# A minibinder against a ribosomal-protein-alanine acetyltransferase

Let's begin with the surface our binder covers. It belongs to a ribosomal-protein-alanine acetyltransferase from the Parcubacteria group, and it is made mostly of strands and loops, with lysines and arginines lying beside hydrophobic side chains.

Here is the target: MFTAKSEICVHIRPMIRRDMVEVLETENENFEFPWSEDDFNRCFRQRKCFGMAAEFNELVVGFMIYKYHKNRLHLLNFAVSTEFRRRGVGRQMVEELIYKLLDQHLSHIMLKVRETNLAAQVFFRTLGFRAIAVLRDFYIETTEDAYLMQFQFPHDFKDDSFIPVSRISRFAR

And here is the starting binder, 65 residues long: MDFVDEFEKDASPEQRKVLERLRAMGPPKTQEEKEEVVDILLDALLDFADGRESWDRFLEEFGLR

Predicted complex (target, then binder):
Amino acid sequence: MFTAKSEICVHIRPMIRRDMVEVLETENENFEFPWSEDDFNRCFRQRKCFGMAAEFNELVVGFMIYKYHKNRLHLLNFAVSTEFRRRGVGRQMVEELIYKLLDQHLSHIMLKVRETNLAAQVFFRTLGFRAIAVLRDFYIETTEDAYLMQFQFPHDFKDDSFIPVSRISRFAR
Amino acid sequence: MDFVDEFEKDASPEQRKVLERLRAMGPPKTQEEKEEVVDILLDALLDFADGRESWDRFLEEFGLR
């Protein structure tokens, strides 16, 4: 029997240097081929590349790295601490990105997901992302494919008031 | 490169420069090169292409299909 945990409310804020210990820990527990500290630092040296942390009770419980490019937002890295999964952290992080689309008049969010990462594929699809392409042999380490996923507002969005994002977090499986 | 040639027929001068850059790169071999090709394709194709078939054909010509 599946038992849902209660959701928590996180504070999404810019990453700071002090966060890196917790960010690297979360990265290493989530990914087979984690970013190194140098990879994070390389992003932070780029203009228009940003990191956000999800904070709960002064703990970093999730993070994301994204960059702006023309009229798009590219989500480059995204992880939630294993201890805090299924408590709404990931949804709140994605909601923040969607609000940035509106606030900065951007058109869509792009991301890539490994073909073997079914949980991430379902998660982003539930939040309104759709696969628009398959990138064959994209990941060097495993030669596995990537799904290129996109979020954009529906064509008819006048009265949608942008996505009822609180309902997107409920997965249909 | 039939699809790329067909795309160039309607491409703006800016889009043609992008296509020349892609052709000069050749097939991507590193993860960073693969990421760059995808970014370039997004710039060139999202405003122009209207479907997944255009994506698949273009990706095939650059070794990502």
């Amino acid at each position: 029997m599946f038992t849902a945990k209660s959701e928590i409310c996180v504070h999404i804020r810019p990453m700071i240097r002090r966060d890196m210990v917790e960010v690297l820990e979360t990265e290493n527990e989530n990914f087979e081929f984690p970013w190194s500290e140098d990879d994070f630092n390389r992003c932070f040296r780029q203009r228009k590349c940003f990191g956000m942390a999800a904070e709960f009770n002064e703990l970093v419980v999730g993070f994301m790295i994204y960059k702006y490019h023309k009229n798009r937002l590219h989500l480059l890295n995204f992880a939630v601490s294993t201890e805090f999964r299924r408590r709404g952290v990931g949804r709140q992080m994605v909601e923040e990105l969607i609000y940035k689309l509106l606030d900065q008049h951007l058109s869509h969010i792009m991301l890539k997901v490994r073909e073997t990462n079914l949980a991430a594929q379902v998660f982003f699809r539930t939040l309104g992302f759709r696969a628009i392409a398959v990138l064959r042999d994209f990941y060097i380490e495993t030669t596995e494919d990537a799904y290129l996923m996109q979020f954009q507002f529906p064509h008819d969005f006048k009265d949608d008031s942008f996505i009822p994002v609180s309902r997107i977090s409920r997965f249909a499986r | 490169m039939d699809f790329v040639d067909e795309f160039e027929k309607d491409a703006s001068p800016e889009q043609r420069k992008v296509l020349e850059r892609l052709r000069a790169m050749g097939p991507p071999k590193t993860q960073e090169e693969k990421e760059e090709v995808v970014d370039i394709l997004l710039d060139a194709l999202l405003d122009f292409a209207d479907g997944r078939e255009s994506w698949d054909r273009f990706l095939e010509e650059f070794g990502l299909r």

Every structure and every change in binding here comes from a computer model, and none is measured. Each variant makes a few swaps in the working design, our best binder so far, and is compared with it. At the outset, the model cannot settle on where the binder sits.

## The binder's third helix

We start with Gln31Val and Leu46Asn, both in the third helix and neither with known partners. If the binder takes these swaps, it is predicted to bind less strongly. Its placement stays uncertain, so contacts offer no explanation.

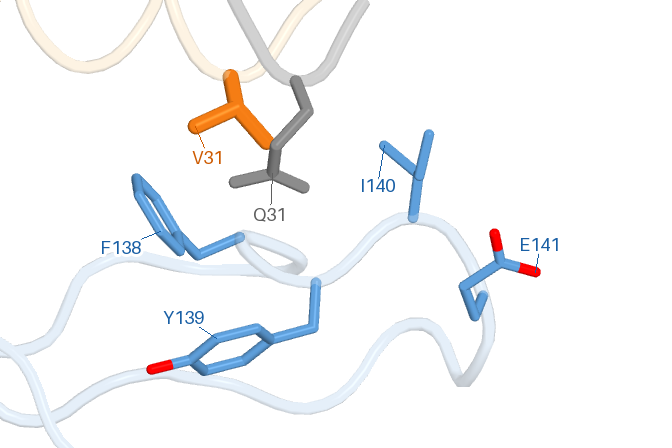
Gln31Val near target Phe138, Tyr139, Ile140 and Glu141, with the old side chain gray, the new one orange and target residues blue. Here and below, any dashes link polar atoms that lie close in one sampled model; some don't hold up in repeat predictions, and the text doesn't count them.

Glu35Lys and Asp43Asn replace acids in the same helix, again without known partners. According to the prediction, this variant binds worse than the starting design. It has no reliable placement either, though losing negative charge could be unhelpful near a basic surface.

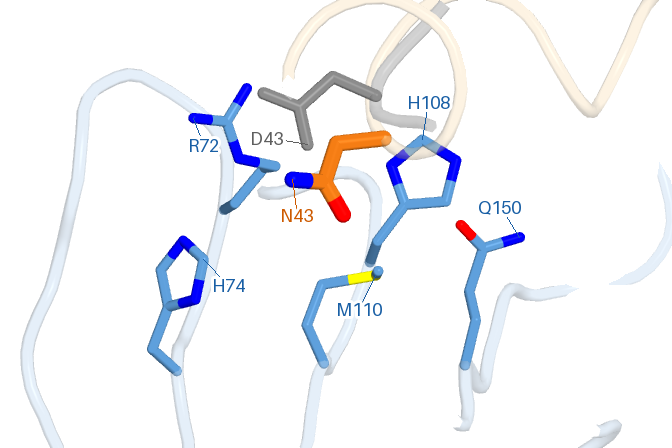
Asp43Asn, with the old binder overlaid on the new pose, near target Arg72, His74 and Met110.

Next come Lys34Leu and Glu35Leu, with Arg65Tyr at the binder's tail, all at positions whose contacts are unknown. For this variant, the predicted affinity declines. Trading charges for hydrophobic bulk produces no definite interface to interpret.

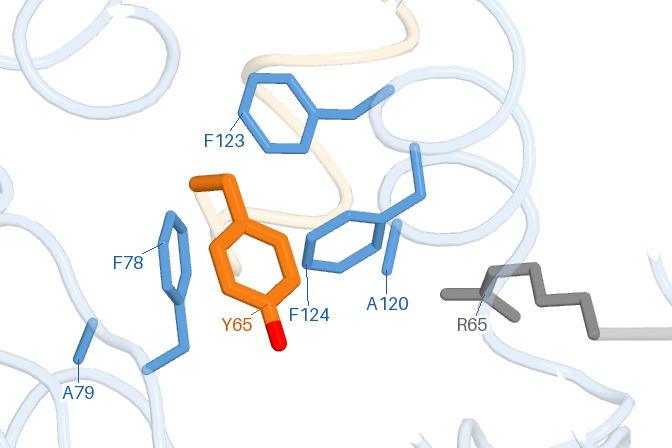
Arg65Tyr, with the old binder overlaid on the new pose, near target Phe78, Phe123 and Phe124.

Now take Gln15Met in the second helix, Leu46Glu in the third and Glu53Met in a loop, still without known partners. With these swaps, the binder is expected to bind more strongly, and this becomes our working design. A definite pose appears, in which Glu46 hydrogen-bonds to target Asn71 and forms a salt bridge with target Arg72. Neither methionine keeps a contact, so the acid is the likeliest contributor, though it is not tested alone.

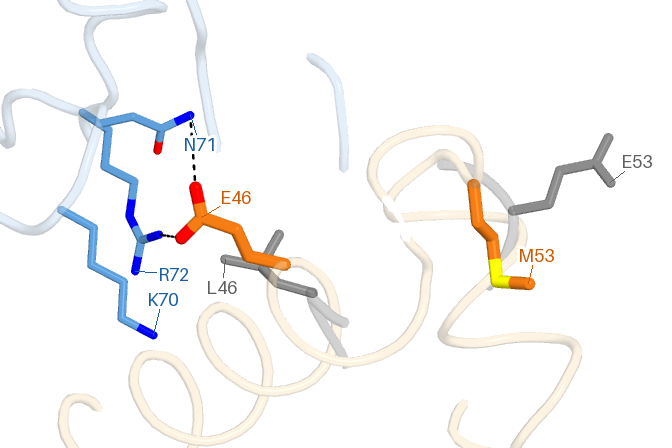
Leu46Glu and Glu53Met, with the old binder overlaid on the new pose, and target Lys70, Asn71 and Arg72.

## The loops on either side of the site

Consider Asp2Pro with Lys34Ala. Asp2, in the first helix, has no regular partner, while Lys34 lies against target Phe138 and Ile140 and hydrogen-bonds to the backbone of target Asp137. The model has this variant binding better, and we carry both swaps forward. Ala34 keeps the hydrophobic contacts without the hydrogen bond, and Pro2 has no lasting contact. Perhaps alanine suffices against that ring, or proline steadies the start of its helix.

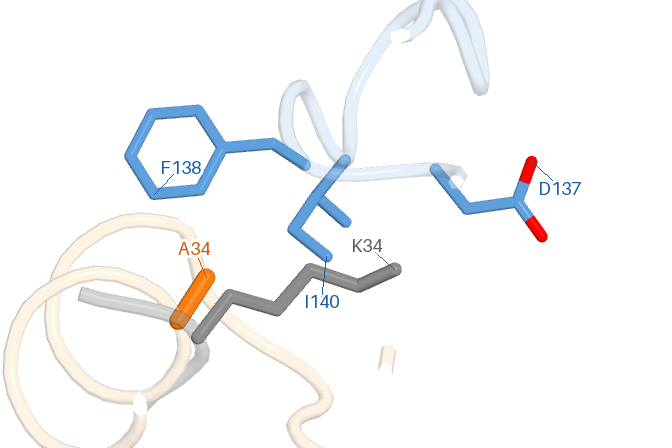
Lys34Ala beside target Asp137, Phe138 and Ile140.

Leu45Gln and Phe62Tyr change residues in the third and fourth helices that make no consistent contact. The computed affinity improves, and both swaps stay. Gln45 remains unengaged, but Tyr62 hydrogen-bonds to target Lys70, something phenylalanine's side chain cannot do. Binder Pro2 also settles against target Arg136 and Asp137, and Phe3 against target Leu135, while binder Trp55 leaves the surface and Ala34 loses target Ile140. The gain may reflect this wider adjustment.

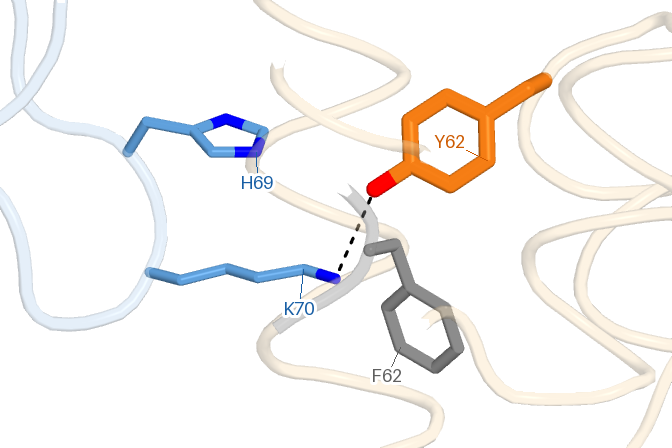
Phe62Tyr, with the old binder overlaid on the new pose, beside target His69 and Lys70.

What about Pro2Asp, Met15Phe and Ala34Lys? Pro2 rests on target Arg136 and Asp137, Met15 has no partner, and Ala34 meets target Phe138. If we make these swaps, the binder is predicted to bind less strongly. Lys34 hydrogen-bonds to the target's backbone at Asp137 and Phe138, but Asp2 only grazes target Arg136. Binder Pro28 loses target Ile140, and binder Asp39 its salt bridge to target Lys67. Added hydrogen bonds apparently don't repay those losses.

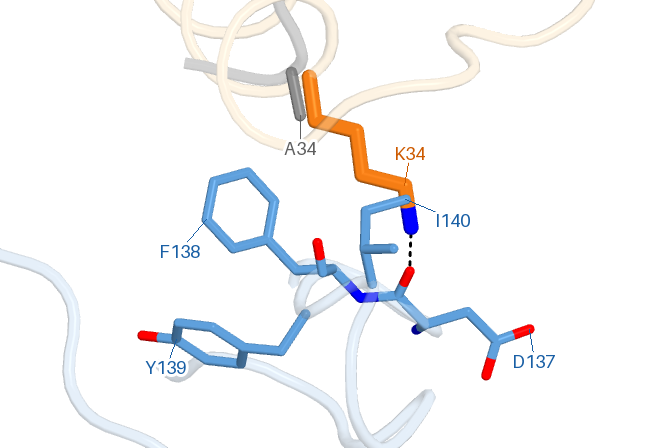
Ala34Lys beside target Asp137, Phe138, Tyr139 and Ile140.

Glu35Asp, Glu46Arg and Asp47Ala alter acids that pair with target Lys112, Arg72 and Lys70, respectively; Glu35 also touches target Phe138. According to the prediction, this variant binds far worse than the working design. The model can no longer place it reliably. I suspect the charge reversal most, since Arg46 would face another arginine.

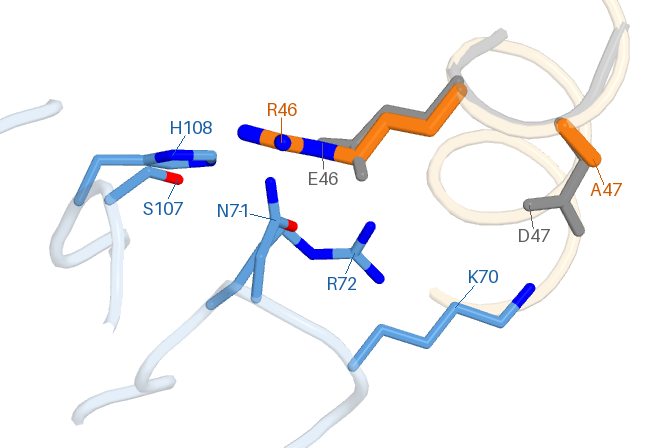
Glu46Arg and Asp47Ala, overlaid on the earlier pose, near target Lys70, Asn71 and Arg72.

## The target's Ala133 to Ile140 stretch

Our next pair is Glu6Leu and Lys29Gln. Glu6 lies along target Ala133 and Leu135, and Lys29, in a loop, brushes target Ile140. Here the predicted affinity declines sharply. Leu6 only skims target Ile132 and Ala133, and Gln29 has no partner. The first helix seems to slip: binder Asp5 makes a backbone hydrogen bond with target Val134, and Val4 takes Phe3's place against target Leu135, while Pro2 loses its contacts. A greasier side chain doesn't guarantee better packing.

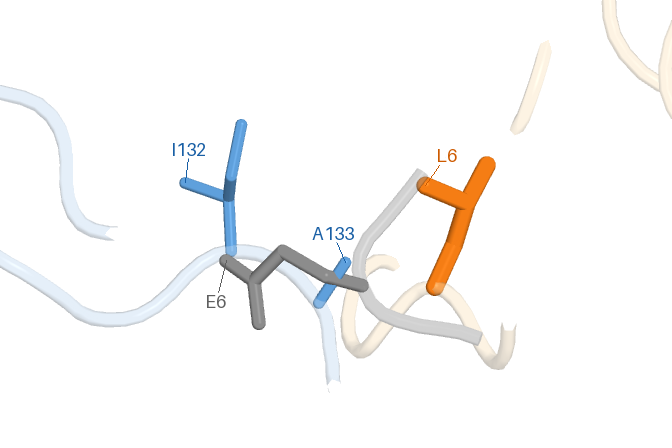
Glu6Leu, with the old binder overlaid on the new pose, beside target Ile132 and Ala133.

Now Phe3Asp and Pro28Leu. Phe3 nestles against target Leu135 and Phe138, its backbone hydrogen-bonded to that of target Arg136, and Pro28 sits on target Ile140. Make these swaps, and the binder is expected to bind much less strongly. No dependable pose remains. A charged aspartate is probably a poor substitute for a ring among hydrophobic neighbours, though losing proline could also loosen the binder's loop.

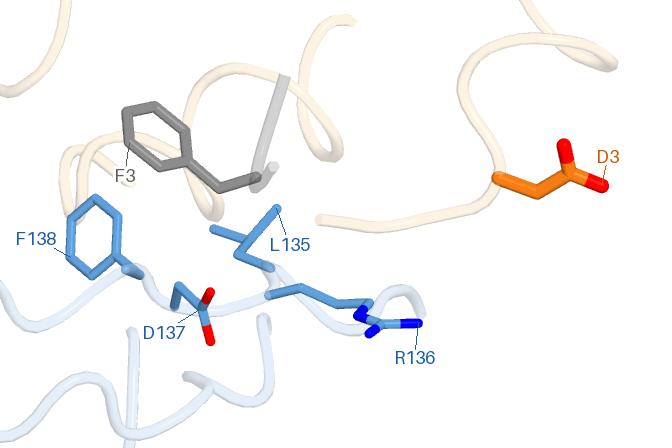
Phe3Asp, overlaid on the earlier pose, near target Leu135, Arg136, Asp137 and Phe138.

## The third helix and the target's basic patch

Ala34Gly, Glu46Met and Asp47Asn change the residue against target Phe138 and the acids paired with target Arg72 and Lys70. The prediction has this variant binding worse than the working design. Gly34 hardly reaches the ring, Met46 only brushes target Asn71 and His108, and Asn47 has no partner. Binder Pro28 also leaves target Ile140. Lost charge pairing and thinner packing could each contribute.

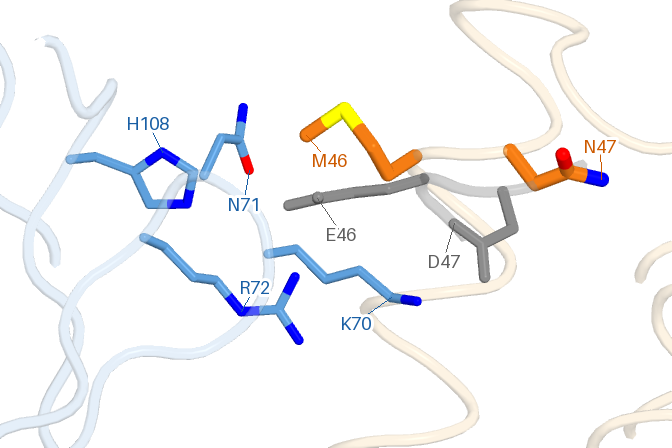
Glu46Met and Asp47Asn near target Lys70, Asn71, Arg72 and His108.

Then we have Glu35Gln, Val38Tyr and Glu61Asp. Glu35 pairs with target Lys112, Val38 fits among target Lys112, Leu135 and Phe138, and Glu61 grazes target Lys70. For this variant, the modelled affinity falls steeply. Gln35 keeps just a hydrogen bond to the lysine, Asp61 loses touch, and Tyr38 trades target Lys112 for Leu148. Nearby packing rearranges too, suggesting that tyrosine crowds valine's place, on top of the lost salt bridge.

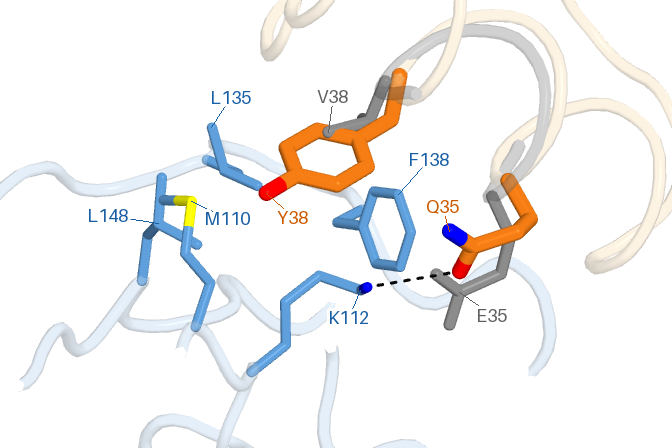
Val38Tyr and Glu35Gln among target Met110, Lys112, Leu135, Phe138 and Leu148.

Take Pro28Ile, Leu42Met and Asp43Leu. Pro28 touches target Ile140, Leu42 touches target Met110, and Asp43 hydrogen-bonds to target His69 while pairing with target Arg72. If edited this way, the binder is predicted to bind much less strongly. The pose shifts, Ile28 loses contact, and Met42 moves to target Leu148. Leu43 still meets the histidine but can form neither hydrogen bond nor salt bridge, plausibly a large part of the cost.

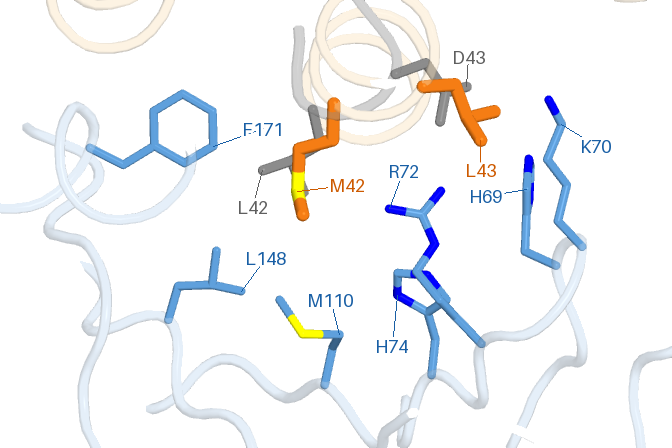
Asp43Leu and Leu42Met near target His69, Arg72, Met110 and Leu148.

## The binder's body and its contacts around target Phe138

Val37Ile in the third helix, Arg52Ser in a loop and Asp56Glu in the fourth helix replace residues with no regular target partner. According to the model, this variant binds better, so it becomes the working design. The new residues make no lasting contact either, leaving the gain unexplained by the interface. A steadier binder fold is one possibility.

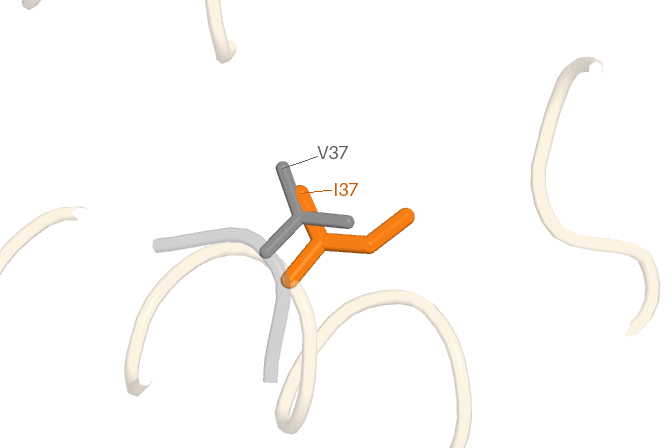
Val37Ile, with no target residue close enough to be drawn.

Phe3Trp, Ala34Gln and Glu35Ile all alter neighbours of target Phe138, with Glu35 also paired to target Lys112. The predicted affinity declines. Trp3 preserves phenylalanine's contacts, and Gln34 hydrogen-bonds to the backbone of target Phe138, but Ile35 cannot pair with the lysine. Binder Asp39 switches from target Lys67 to Lys112, and now lies close to the like-charged binder Glu32. That reshuffling of charges may be the problem.

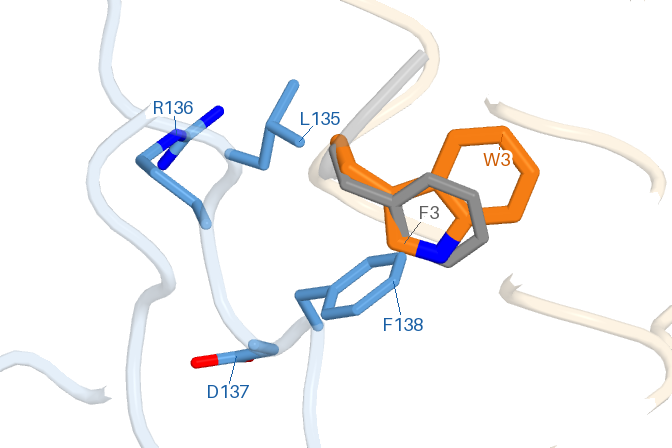
Phe3Trp beside target Leu135, Arg136, Asp137 and Phe138.

Now Phe3His, Glu6Asp and Ala34Ser, at positions touching target Leu135 and Phe138, Ala133 and Leu135, and Phe138, respectively. With these swaps, the binder is expected to bind far less strongly. The pose moves, and although Ser34 stays on target Phe138, His3 disengages, Asp6 just brushes target Val134, and both Pro2 and Pro28 lose their partners. Position 3 seems to need a large hydrophobic ring.

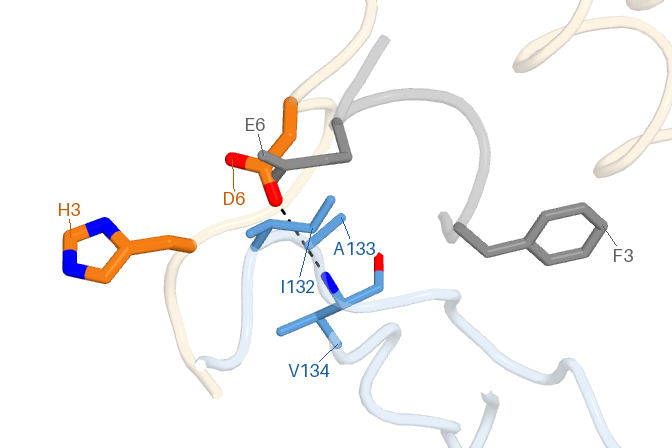
Glu6Asp and Phe3His, with the old binder overlaid on the new pose, near target Ile132, Ala133 and Val134.

Consider Glu35Asp, Gln45Pro and Asp47Ala. Glu35 contacts target Lys112 and Phe138, Gln45 is free, and Asp47 pairs with target Lys70. By the prediction, this variant binds about as well as the working design, which we keep. Asp35 retains its salt bridge, while Ala47 has no partner and binder Glu46's bridge to target Arg72 lapses. So those bridges aren't always essential. This also strengthens our suspicion of Glu46Arg, which earlier accompanied the same swaps at 35 and 47.

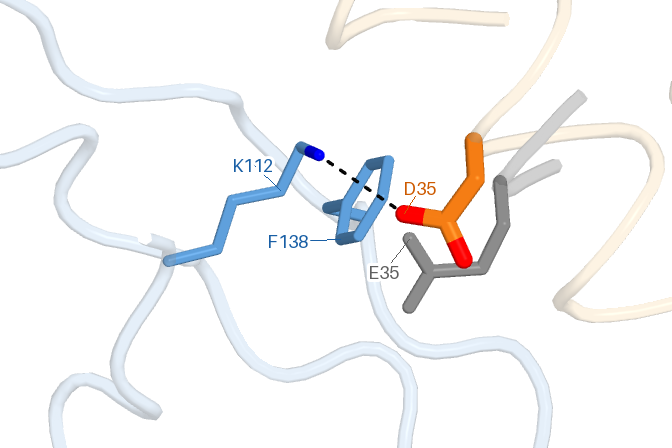
Glu35Asp, from the variant with Gln45Pro and Asp47Ala, beside target Lys112 and Phe138.

Glu35Asp also comes with Trp55Leu and Arg65Ala. Glu35 has the same partners as before, and the other two residues have none. For this variant, the computed affinity improves, and we adopt all three swaps. Asp35 holds target Lys112 but gives up Phe138, binder Phe7 leaves target Leu135, and Leu55 and Ala65 stay unengaged. These contacts don't explain the gain, and Asp35 has appeared in losing, neutral and winning variants, so we can call it only tolerated.

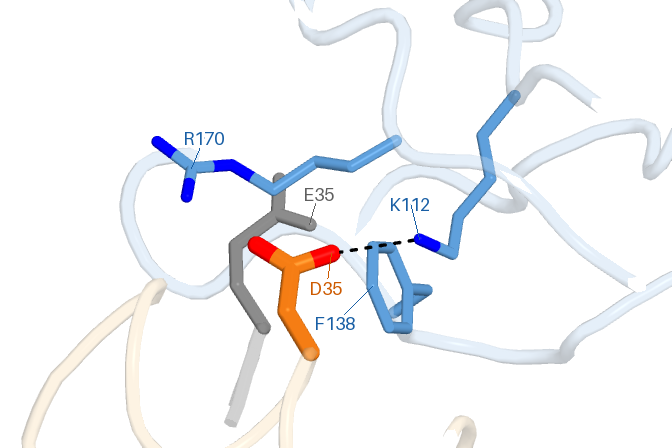
Glu35Asp, from the variant with Trp55Leu and Arg65Ala, near target Lys112, Phe138 and Arg170.

## The whole interface

That variant is our best overall, with a confidently modelled interface and far better predicted binding than the start.

Its sequence is: MPFVDEFEKDASPEMRKVLERLRAMGPPKTQEEADEIVDILLDAQEDFADGSMSLERFLEEYGLA

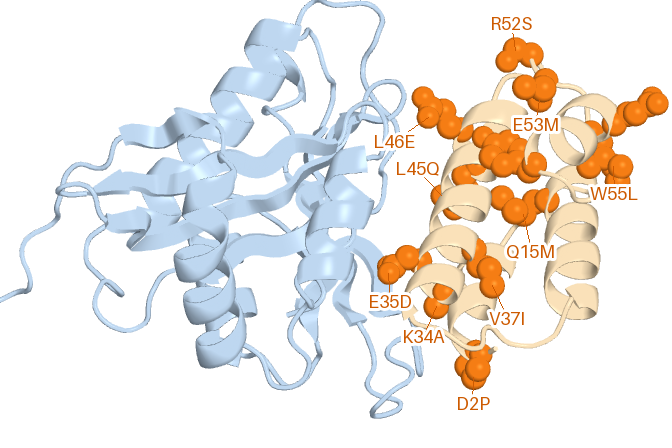
The final complex, with the target pale blue, the binder pale orange and side chains that differ from the start as orange spheres.

So what does this target want? Remembering that swaps always came in groups, the predictions favor hydrophobic packing around target Leu135, Phe138 and Ile140. That means a large nonpolar ring at binder position 3, compact Ala34 and Val38, and prolines at 2 and 28. Binder Glu6 lies on target Ala133, Leu42 covers target Met110, and Gln31 hydrogen-bonds to the backbone of target Phe138 and Ile140.

Along the binder's third helix, the predictions favor acids facing the target's basic residues: Glu32 for Arg42, Asp35 or Glu35 for Lys112, Asp43 for His69, Lys70 and Arg72, and Glu46 for Asn71 and Arg72. Binder Asp47 pairs with target Lys70 but looks more dispensable. The predictions argue against polar replacements at binder position 3, bulk at 38, uncharged side chains at 35 and 43, and a positive charge facing target Arg72.